The target was a leucine-rich repeat domain-containing protein from the Chryseobacterium group.

Target sequence: MKSKLILFLLTINFLLFNCQPHKKIYLDQNFTDALYDNKVDLNKNGYFEENELLNVTKLDLTQKNITNILGIEDFKNLKELILNRNYISDFSPLNKLEKLEVLGISQNQNSKEIDLSKIKNLKTLYGAMSNLNDIKLNNQIQLLYLGDNNFISFDASEYINLESLNLDGCKNLTKVNISNNPKVYQLYFYGTAIKELNISNNKNIKTMYVEPNVKLIKSSDQTEIKPSQSVIQK

Starting minibinder sequence: MRIPVDFDRDDLRDAKVEFESVTQGDDKSTYYIHFKYDDESYTVEVEGDPDAYKPDLEYFLFRAIKRAAAELRRELR

Predicted complex (target, then binder):
């Protein structure tokens, strides 16, 4: 069967990794091929040298048919990683990437709950269309794009540096807590089930997309804040 | 400037909405989505830093069309 052949080939690649301590071979061949597409292997010997991995600060691995990112933790100096449009279900290796600031995981619909709270420097997360019910992040997150997921409620209160929160299209979302997010200036909650939104502690709002029937709970100095409307020309 | 966008998504195949094209403004801080709603042509403006949207640009533009179409539905009733 094709699956047994694939498992056999992956096992052989793993054994080769153990024979040469300065050379790296990864279990997922599509991950390996994606690294070649990003020109990580400069010596052309079919292996990745540790010094080459440490020089990598940005990787875009969008749509590479990746299912397994074990080994990504070898890229200790990564600052930006895009994994959009893959088939990844285990993101836990990413928690070793302490320097990571920008992460894209949009359209990886094989996981329901993700914990990335150990990525201390993460500032931006792209996680749209990812079949998420829950996500745990560090409290320094600033830009959080989580549209078209399965959240029933979302509590952003620990993210004290949050600037933009996008939950557009989260059709089951009924409650959002933004009571401790004074830096937020962009809110995208259109296509949700929210009936009431308390914005009384959000004094910097510039953009707020909500359904027109959402009741806004405001402070007395916010009487002029209204839901944003699209700029449409005929 | 033309930006490739994949709109082969089920909820954009609504009978009243037809995507036409996307263009970018001269200052590169604005995108313009050209679409038809009920056979009439419209343009919706999407503001923002393109780099802030870049990994998910197609998704952000898709949501902008959905909002614009919903607003037109309410106004034209």
């Amino acid at each position: 069967m094709k699956s047994k052949l694939i498992l056999f080939l992956l096992t052989i690649n793993f054994l080769l990794f153990n024979c040469q301590p300065h050379k790296k071979i990864y279990l997922d061949q599509n991950f390996t091929d994606a690294l070649y597409d990003n020109k990580v292997d400069l010596n052309k010997n079919g292996y990745f040298e540790e010094n080459e991995l440490l020089n990598v600060t940005k990787l875009d691995l969008t749509q590479k048919n990746i299912t397994n990112i074990l080994g990504i933790e070898d890229f200790k100096n990564l600052k930006e990683l895009i994994l959009n449009r893959n088939y990844i279900s285990d993101f836990s290796p990413l928690n070793k990437l302490e320097k990571l600031e920008v992460l894209g995981i949009s359209q990886n619909q094989n996981s329901k709950e993700i914990d990335l709270s150990k990525i201390k420097n993460l500032k931006t997360l792209y996680g749209a269309m990812s079949n998420l019910n829950d996500i745990k992040l560090n409290n320094q997150i600033q830009l959080l794009y989580l549209g078209d997921n399965n959240f029933i409620s979302f509590d952003a209160s620990e993210y004290i540096n949050l600037e933009s929160l996008n939950l557009d299209g989260c059709k089951n979302l009924t409650k959002v807590n933004i009571s401790n997010n004074p830096k937020v200036y962009q809110l995208y909650f259109y296509g949700t089930a929210i009936k009431e939104l308390n914005i009384s502690n959000n004094k910097n709002i510039k953009t707020m997309y909500v359904e027109p029937n959402v009741k806004l709970i405001k402070s007395s100095d916010q009487t002029e804040i209204k839901p944003s409307q699209s700029v449409i020309q005929k | 400037m033309r930006i490739p966008v994949d709109f082969d998504r089920d909820d954009l195949r609504d009978a009243k909405v037809e995507f036409e094209s996307v263009t970018q403004g001269d200052d590169k801080s604005t995108y313009y989505i050209h679409f038809k709603y009920d056979d009439e042509s419209y343009t919706v403006e999407v503001e923002g830093d393109p780099d802030a949207y870049k990994p998910d640009l197609e998704y952000f533009l898709f949501r902008a069309i959905k909002r614009a179409a919903a607003e037109l539905r309410r106004e034209l009733r």

All structures and binding outcomes here were computed, and none was measured.

## Trial 1: Positions 56, 67 and 71

Changing binder Asp56 to Tyr, Arg67 to Tyr and Glu71 to Ala gave much lower predicted affinity than the starting design, which remained the incumbent. Tyr56 traded hydrogen bonds to target Asn84 and Ser106 for contacts with Tyr145 and Asn166. Position 67 lost its salt bridge to target Asp168, Ala71 could not keep the hydrogen bonds to target Ser230, and the binder shifted. No single substitution could be blamed.

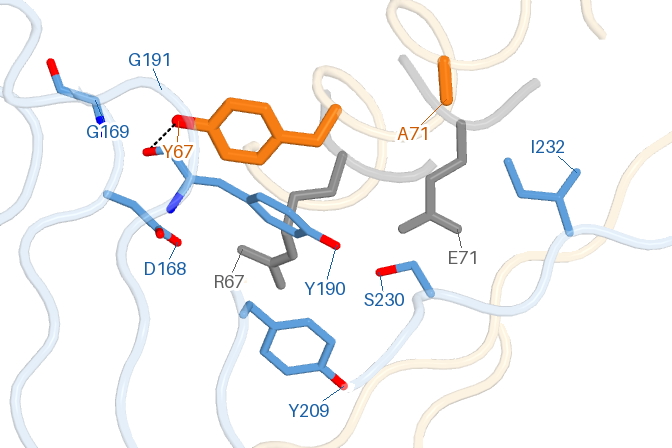
Arg67 to Tyr and Glu71 to Ala near target Asp168, Tyr190 and Ser230, with old side chains gray, new ones orange and target residues blue. Only one of the repeated predictions is pictured each time, with dashes for its possible hydrogen bonds; some don't hold up in repeat predictions, and the text doesn't count them.

## Trial 2: Position 74

Arg74 to Lys left predicted affinity essentially unchanged and was not kept. The arginine had hydrogen-bonded to target Tyr190 and rested against Pro212, whereas lysine only grazed Pro212. Those contacts apparently contributed little.

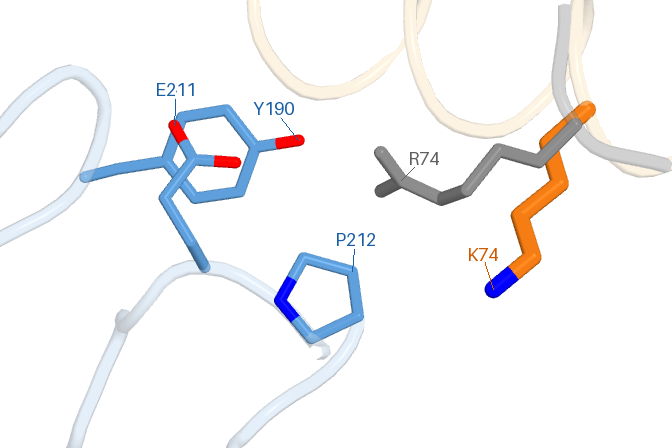
Arg74 to Lys beside target Tyr190, Glu211 and Pro212.

## Trial 3: Position 70

With Ala70 to Tyr, predicted affinity was about the same, and the incumbent stayed. Both side chains lay against target Tyr190 from the binder's second helix, so the ring fitted but found no new partner.

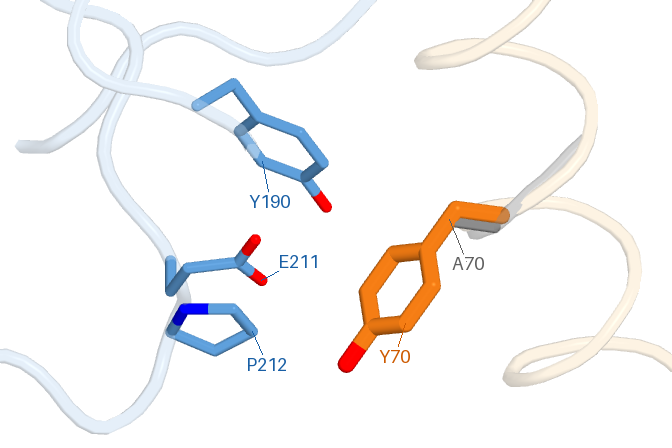
Ala70 to Tyr near target Tyr190 and Pro212.

## Trial 4: Positions 40, 52 and 74

Glu40 to Ala, Ala52 to Tyr and Arg74 to Lys together made no real difference to predicted affinity and were dropped. Ala40 gave up a salt bridge to target Lys234, and Lys74 again lost the bond to target Tyr190. In a binder loop, Tyr52 added packing against target Leu143 and a hydrogen bond to Tyr145. Gains and losses may have cancelled, or each may have been small.

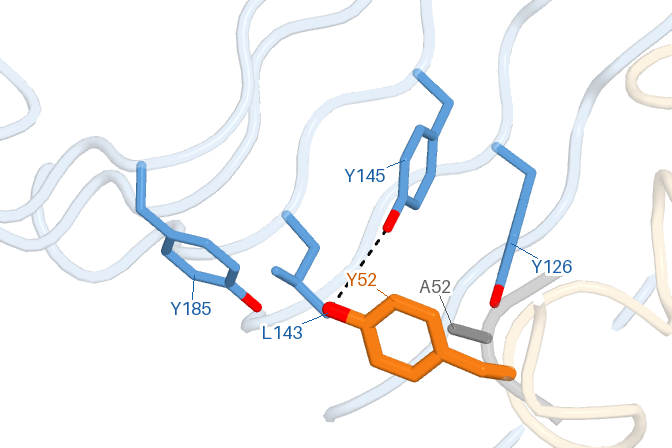
Ala52 to Tyr among target Tyr126, Leu143 and Tyr145.

## Trial 5: Positions 60, 68 and 72

Predicted affinity was far lower with Phe60 to Glu, Ala68 to Gln and Leu72 to Ile, so the incumbent stood. Phe60 had leaned on target Tyr145, and Ala68 and Leu72 on target Ile232. The variant could not be placed reliably, leaving no new contacts to interpret, though putting polar groups into nonpolar contacts was a plausible cause.

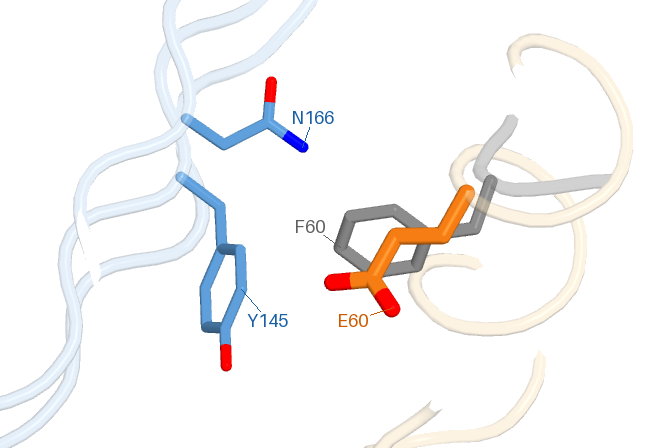
Phe60 to Glu with target Tyr145 and Asn166.

## Trial 6: Position 55

Pro55 to Asp gave higher predicted affinity and became the incumbent. Early in the second helix, the proline had lain against target Ile82 and Tyr126. Aspartate instead formed a salt bridge with target Arg85, while binder Tyr53 took up contact with Ile82 and binder Ala52 lost its backbone bond to Tyr126. The new charge pair probably drove the gain.

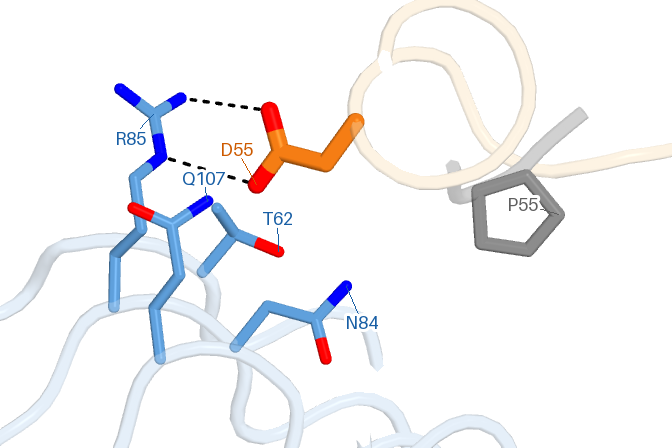
Pro55 to Asp near target Asn84 and Arg85, with the old binder laid onto the new pose.

## Trial 7: Position 45

After Glu45 to Gln, predicted affinity was comparable to the incumbent's, and Glu45 stayed. Either residue, on the binder's third strand, touched target Val231 and hydrogen-bonded to it backbone to backbone. Such pairing does not require a charged side chain, which probably explained the tolerance.

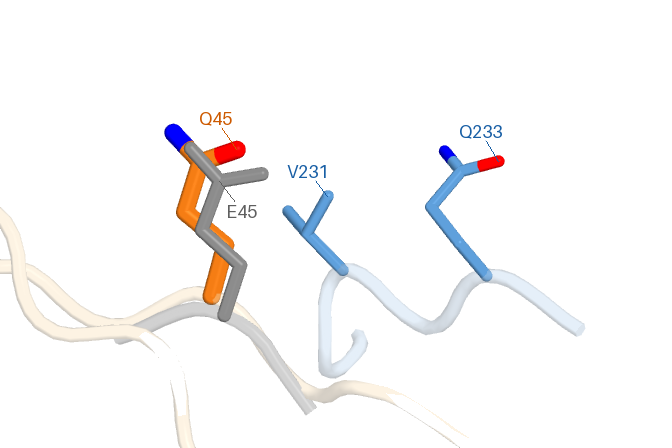
Glu45 to Gln alongside target Val231 and Gln233.

## Trial 8: Positions 40, 63 and 72

Combining Glu40 to Gln, Arg63 to Lys and Leu72 to Asn lowered predicted affinity sharply, and the set was discarded. Gln40 reduced the salt bridge with target Lys234 to a hydrogen bond. Lys63 still paired with target Asp148 but lost Asp168 and the Tyr190 backbone, and Asn72 let go of target Ile232. The binder moved, also breaking the bridge from its Asp55 to target Arg85. Lost hydrophobic contact at position 72 was a plausible contributor, but was not isolated.

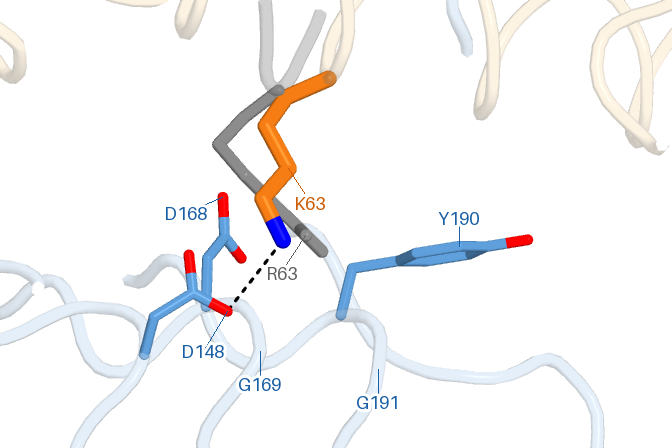
Arg63 to Lys near target Asp148, Asp168 and Tyr190.

## Trial 9: Position 67

On its own, Arg67 to Tyr gave lower predicted affinity and was rejected. Arginine had formed a salt bridge with target Asp168 while lying against Tyr190 and Tyr209. Tyrosine touched Asp168 and Tyr190 and bonded to the latter's backbone, but offered no positive charge, the likely deficit. Contacts also rearranged elsewhere, with binder Ala68 leaving target Ile232.

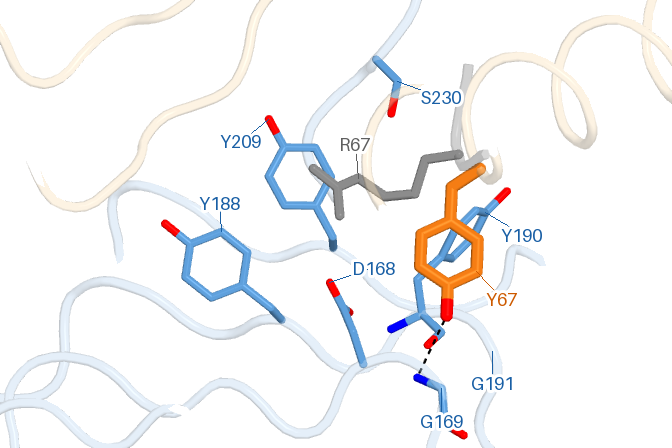
Arg67 to Tyr among target Asp168, Tyr190 and Tyr209.

## Trial 10: Positions 43, 44 and 67

Thr43 to Phe, Val44 to Met and Arg67 to Tyr left predicted affinity far below the incumbent's, and none was kept. Phe43 preserved the backbone bond to target Gln233, but Met44 only brushed target Ile232, where valine had nestled. Tyr67 again lacked the bridge to target Asp168. The drop exceeded that for Tyr67 alone, suggesting an added cost from the strand substitutions.

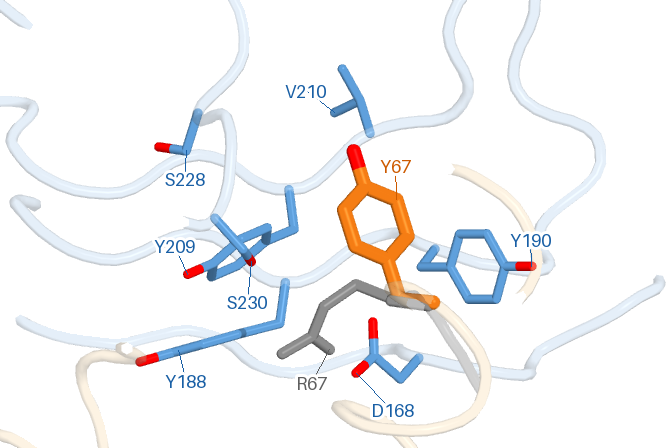
Arg67 to Tyr with target Asp168, Tyr190 and Tyr209.

## Trial 11: Positions 53, 56 and 59

Predicted affinity was higher with Tyr53 to His, Asp56 to Tyr and Tyr59 to His, and this variant, still carrying Asp55, became the incumbent. His53 kept contact with target Ile82 and hydrogen-bonded to target Asp60 in place of Glu80. Tyr56 surrendered the bonds to target Asn84 and Ser106 but lay against both Tyr126 and Tyr145, while binder Asp55 picked up Asn84. His59 lost tyrosine's bonds to the target backbone, yet still sat against Ala128, Met129 and Gly147 and bonded to Asp148. Better aromatic packing may have helped, although the three substitutions shared the credit.

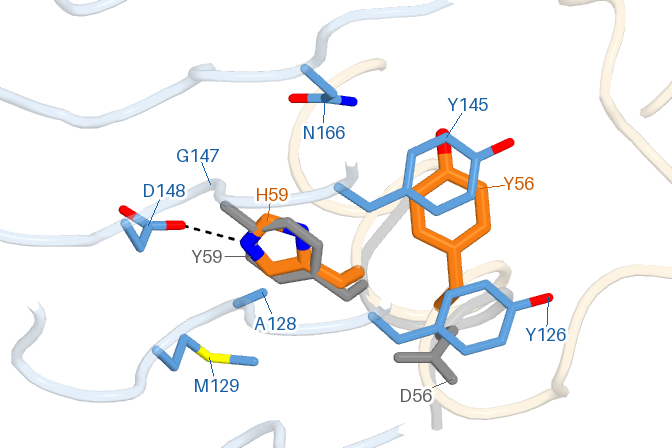
Tyr59 to His and Asp56 to Tyr near target Tyr126, Met129, Tyr145 and Asp148.

## Trial 12: Position 74

Arg74 to Glu lowered predicted affinity, so arginine stayed. Glutamate held neither target Tyr190 nor Pro212. Since lysine had shed most of that contact without penalty, the negative charge was the likelier problem, perhaps through repulsion from nearby target Glu211.

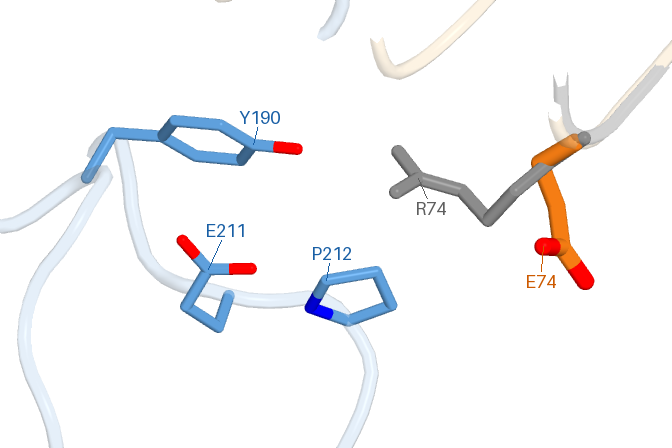
Arg74 to Glu near target Tyr190, Glu211 and Pro212.

## Trial 13: Position 60

With Phe60 to Asp, predicted affinity was lower, and the substitution was dropped. In the incumbent, the phenylalanine rested against target Tyr188, while aspartate only just reached target Asn166. A short, charged side chain was probably a poor match for this aromatic surface.

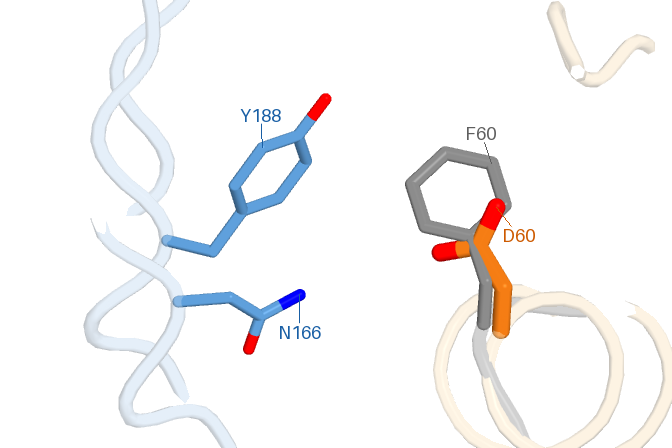
Phe60 to Asp beside target Asn166 and Tyr188.

## Trial 14: Positions 45, 51 and 63

Glu45 to Gln, Asp51 to Gly and Arg63 to Tyr held predicted affinity roughly level and were not adopted. Gln45 kept the strand pairing, and position 51 had little target contact either way. Tyr63 replaced the salt bridge to target Asp148 with a hydrogen bond and spread across Asp168, Gly169 and Tyr190. That broader contact may have offset the lost charge.

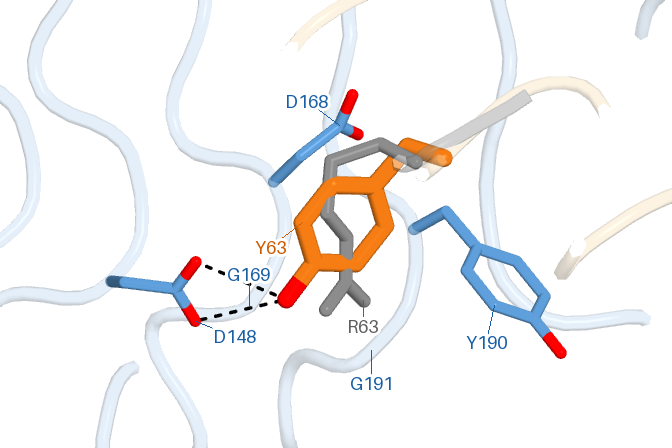
Arg63 to Tyr among target Asp148, Asp168, Gly169 and Tyr190.

## Trial 15: Position 74

Arg74 to Tyr produced no appreciable change in predicted affinity, and the incumbent remained. Like glutamate, tyrosine lost both target Tyr190 and Pro212, yet it paid no penalty. This supported the inference that negative charge, more than lost contact, had hurt at this position.

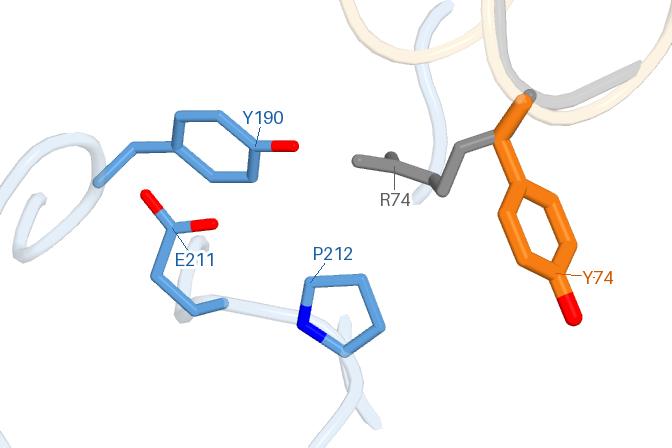
Arg74 to Tyr near target Tyr190, Glu211 and Pro212.

## Trial 16: Positions 45, 55 and 67

Much lower predicted affinity followed Glu45 to Gln, Asp55 to Glu and Arg67 to Met, and all were discarded. Gln45 retained its backbone bond, and Glu55 kept the bridge to target Arg85 but lost Asn84. Met67 preserved packing against target Tyr190 and Tyr209 without the bridge to Asp168, and binder Glu71 loosened from target Ser230. The result fitted a need for charge at position 67, though Glu55 may also have cost something.

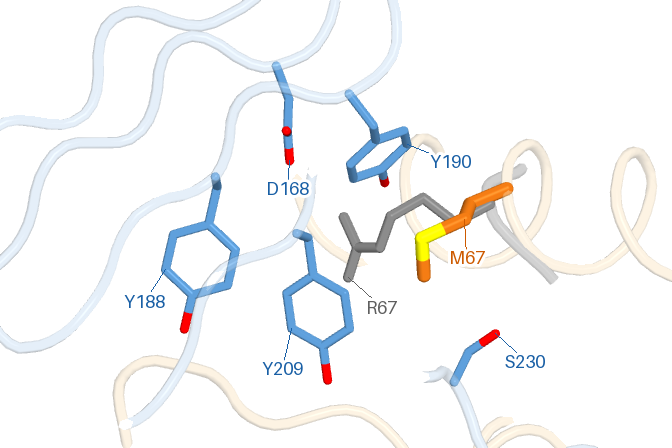
Arg67 to Met with target Asp168, Tyr190 and Tyr209.

## Trial 17: Position 53

Reverting His53 to Tyr gave lower predicted affinity, so histidine stayed. Tyrosine kept the contacts with target Asp60 and Ile82 and added others with Thr62 and Tyr126, so the contacts did not explain the loss. The reversion did show that the predictions preferred histidine alongside binder Tyr56 and His59.

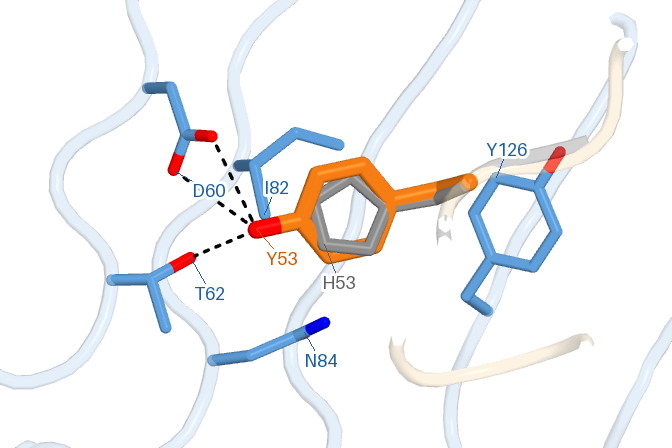
His53 to Tyr near target Asp60, Thr62, Ile82 and Tyr126.

## Trial 18: Positions 44, 67 and 70

Predicted affinity was far lower after Val44 to Asn, Arg67 to Tyr and Ala70 to Val, and the incumbent stood. Asn44 had only glancing contact with target Ile232, Tyr67 lost the bridge to target Asp168, and Val70 scarcely met target Tyr190. Binder Ala68 also left Ile232. As in trial 10, replacing Val44 and Arg67 together accompanied a large loss, though the shares could not be separated.

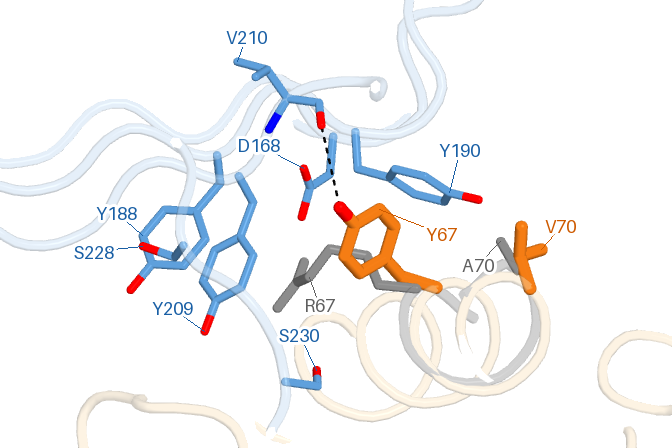
Arg67 to Tyr and Ala70 to Val near target Asp168, Tyr190 and Tyr209.

## The final design and the target's preferences

The best design came from trial 11 and carried Tyr53 to His, Pro55 to Asp, Asp56 to Tyr and Tyr59 to His. Its interface was confidently modelled, and its predicted affinity was much higher than the starting design's.

Final sequence: MRIPVDFDRDDLRDAKVEFESVTQGDDKSTYYIHFKYDDESYTVEVEGDPDAHKDYLEHFLFRAIKRAAAELRRELR

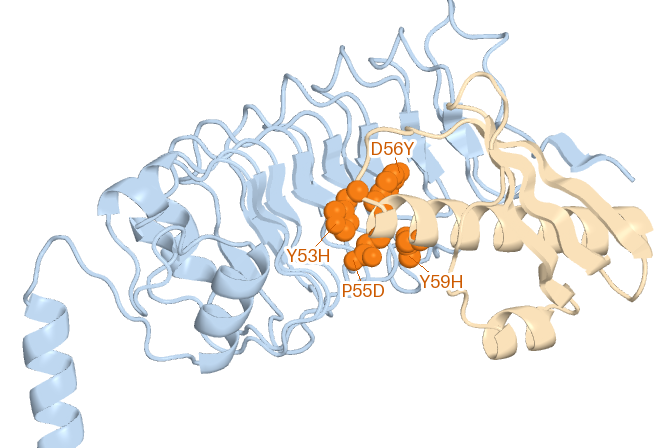
The whole final complex, with the target pale blue, the binder pale orange and side chains that differ from the start as orange spheres.

The predictions favored a binder whose second helix matched the target's charges and covered its tyrosines. Single substitutions supported aspartate at binder position 55 facing target Arg85, arginine at 67 facing Asp168, phenylalanine at 60 against Tyr188, and histidine at the loop position 53 beside Asp60 and Ile82. Binder Tyr56, against target Tyr126 and Tyr145, and His59, bonded to Asp148, were favored only as part of a group. Target Asp148 also took either arginine or, in one combination, tyrosine at binder position 63.

The binder's third strand paired with target Val231 and Gln233 through the backbone at positions 45 and 43. Nearby, the predictions favored keeping nonpolar Val44, Ala68 and Leu72 around target Ile232, and Glu71 bonded to target Ser230, although that evidence came only from combined substitutions. Glutamine at 45, tyrosine at 70 and lysine or tyrosine at 74 were tolerated without gain. The changes to avoid, by these predictions, were removing the positive charge at 67, placing an acid at 60 or 74, and putting polar side chains against target Ile232.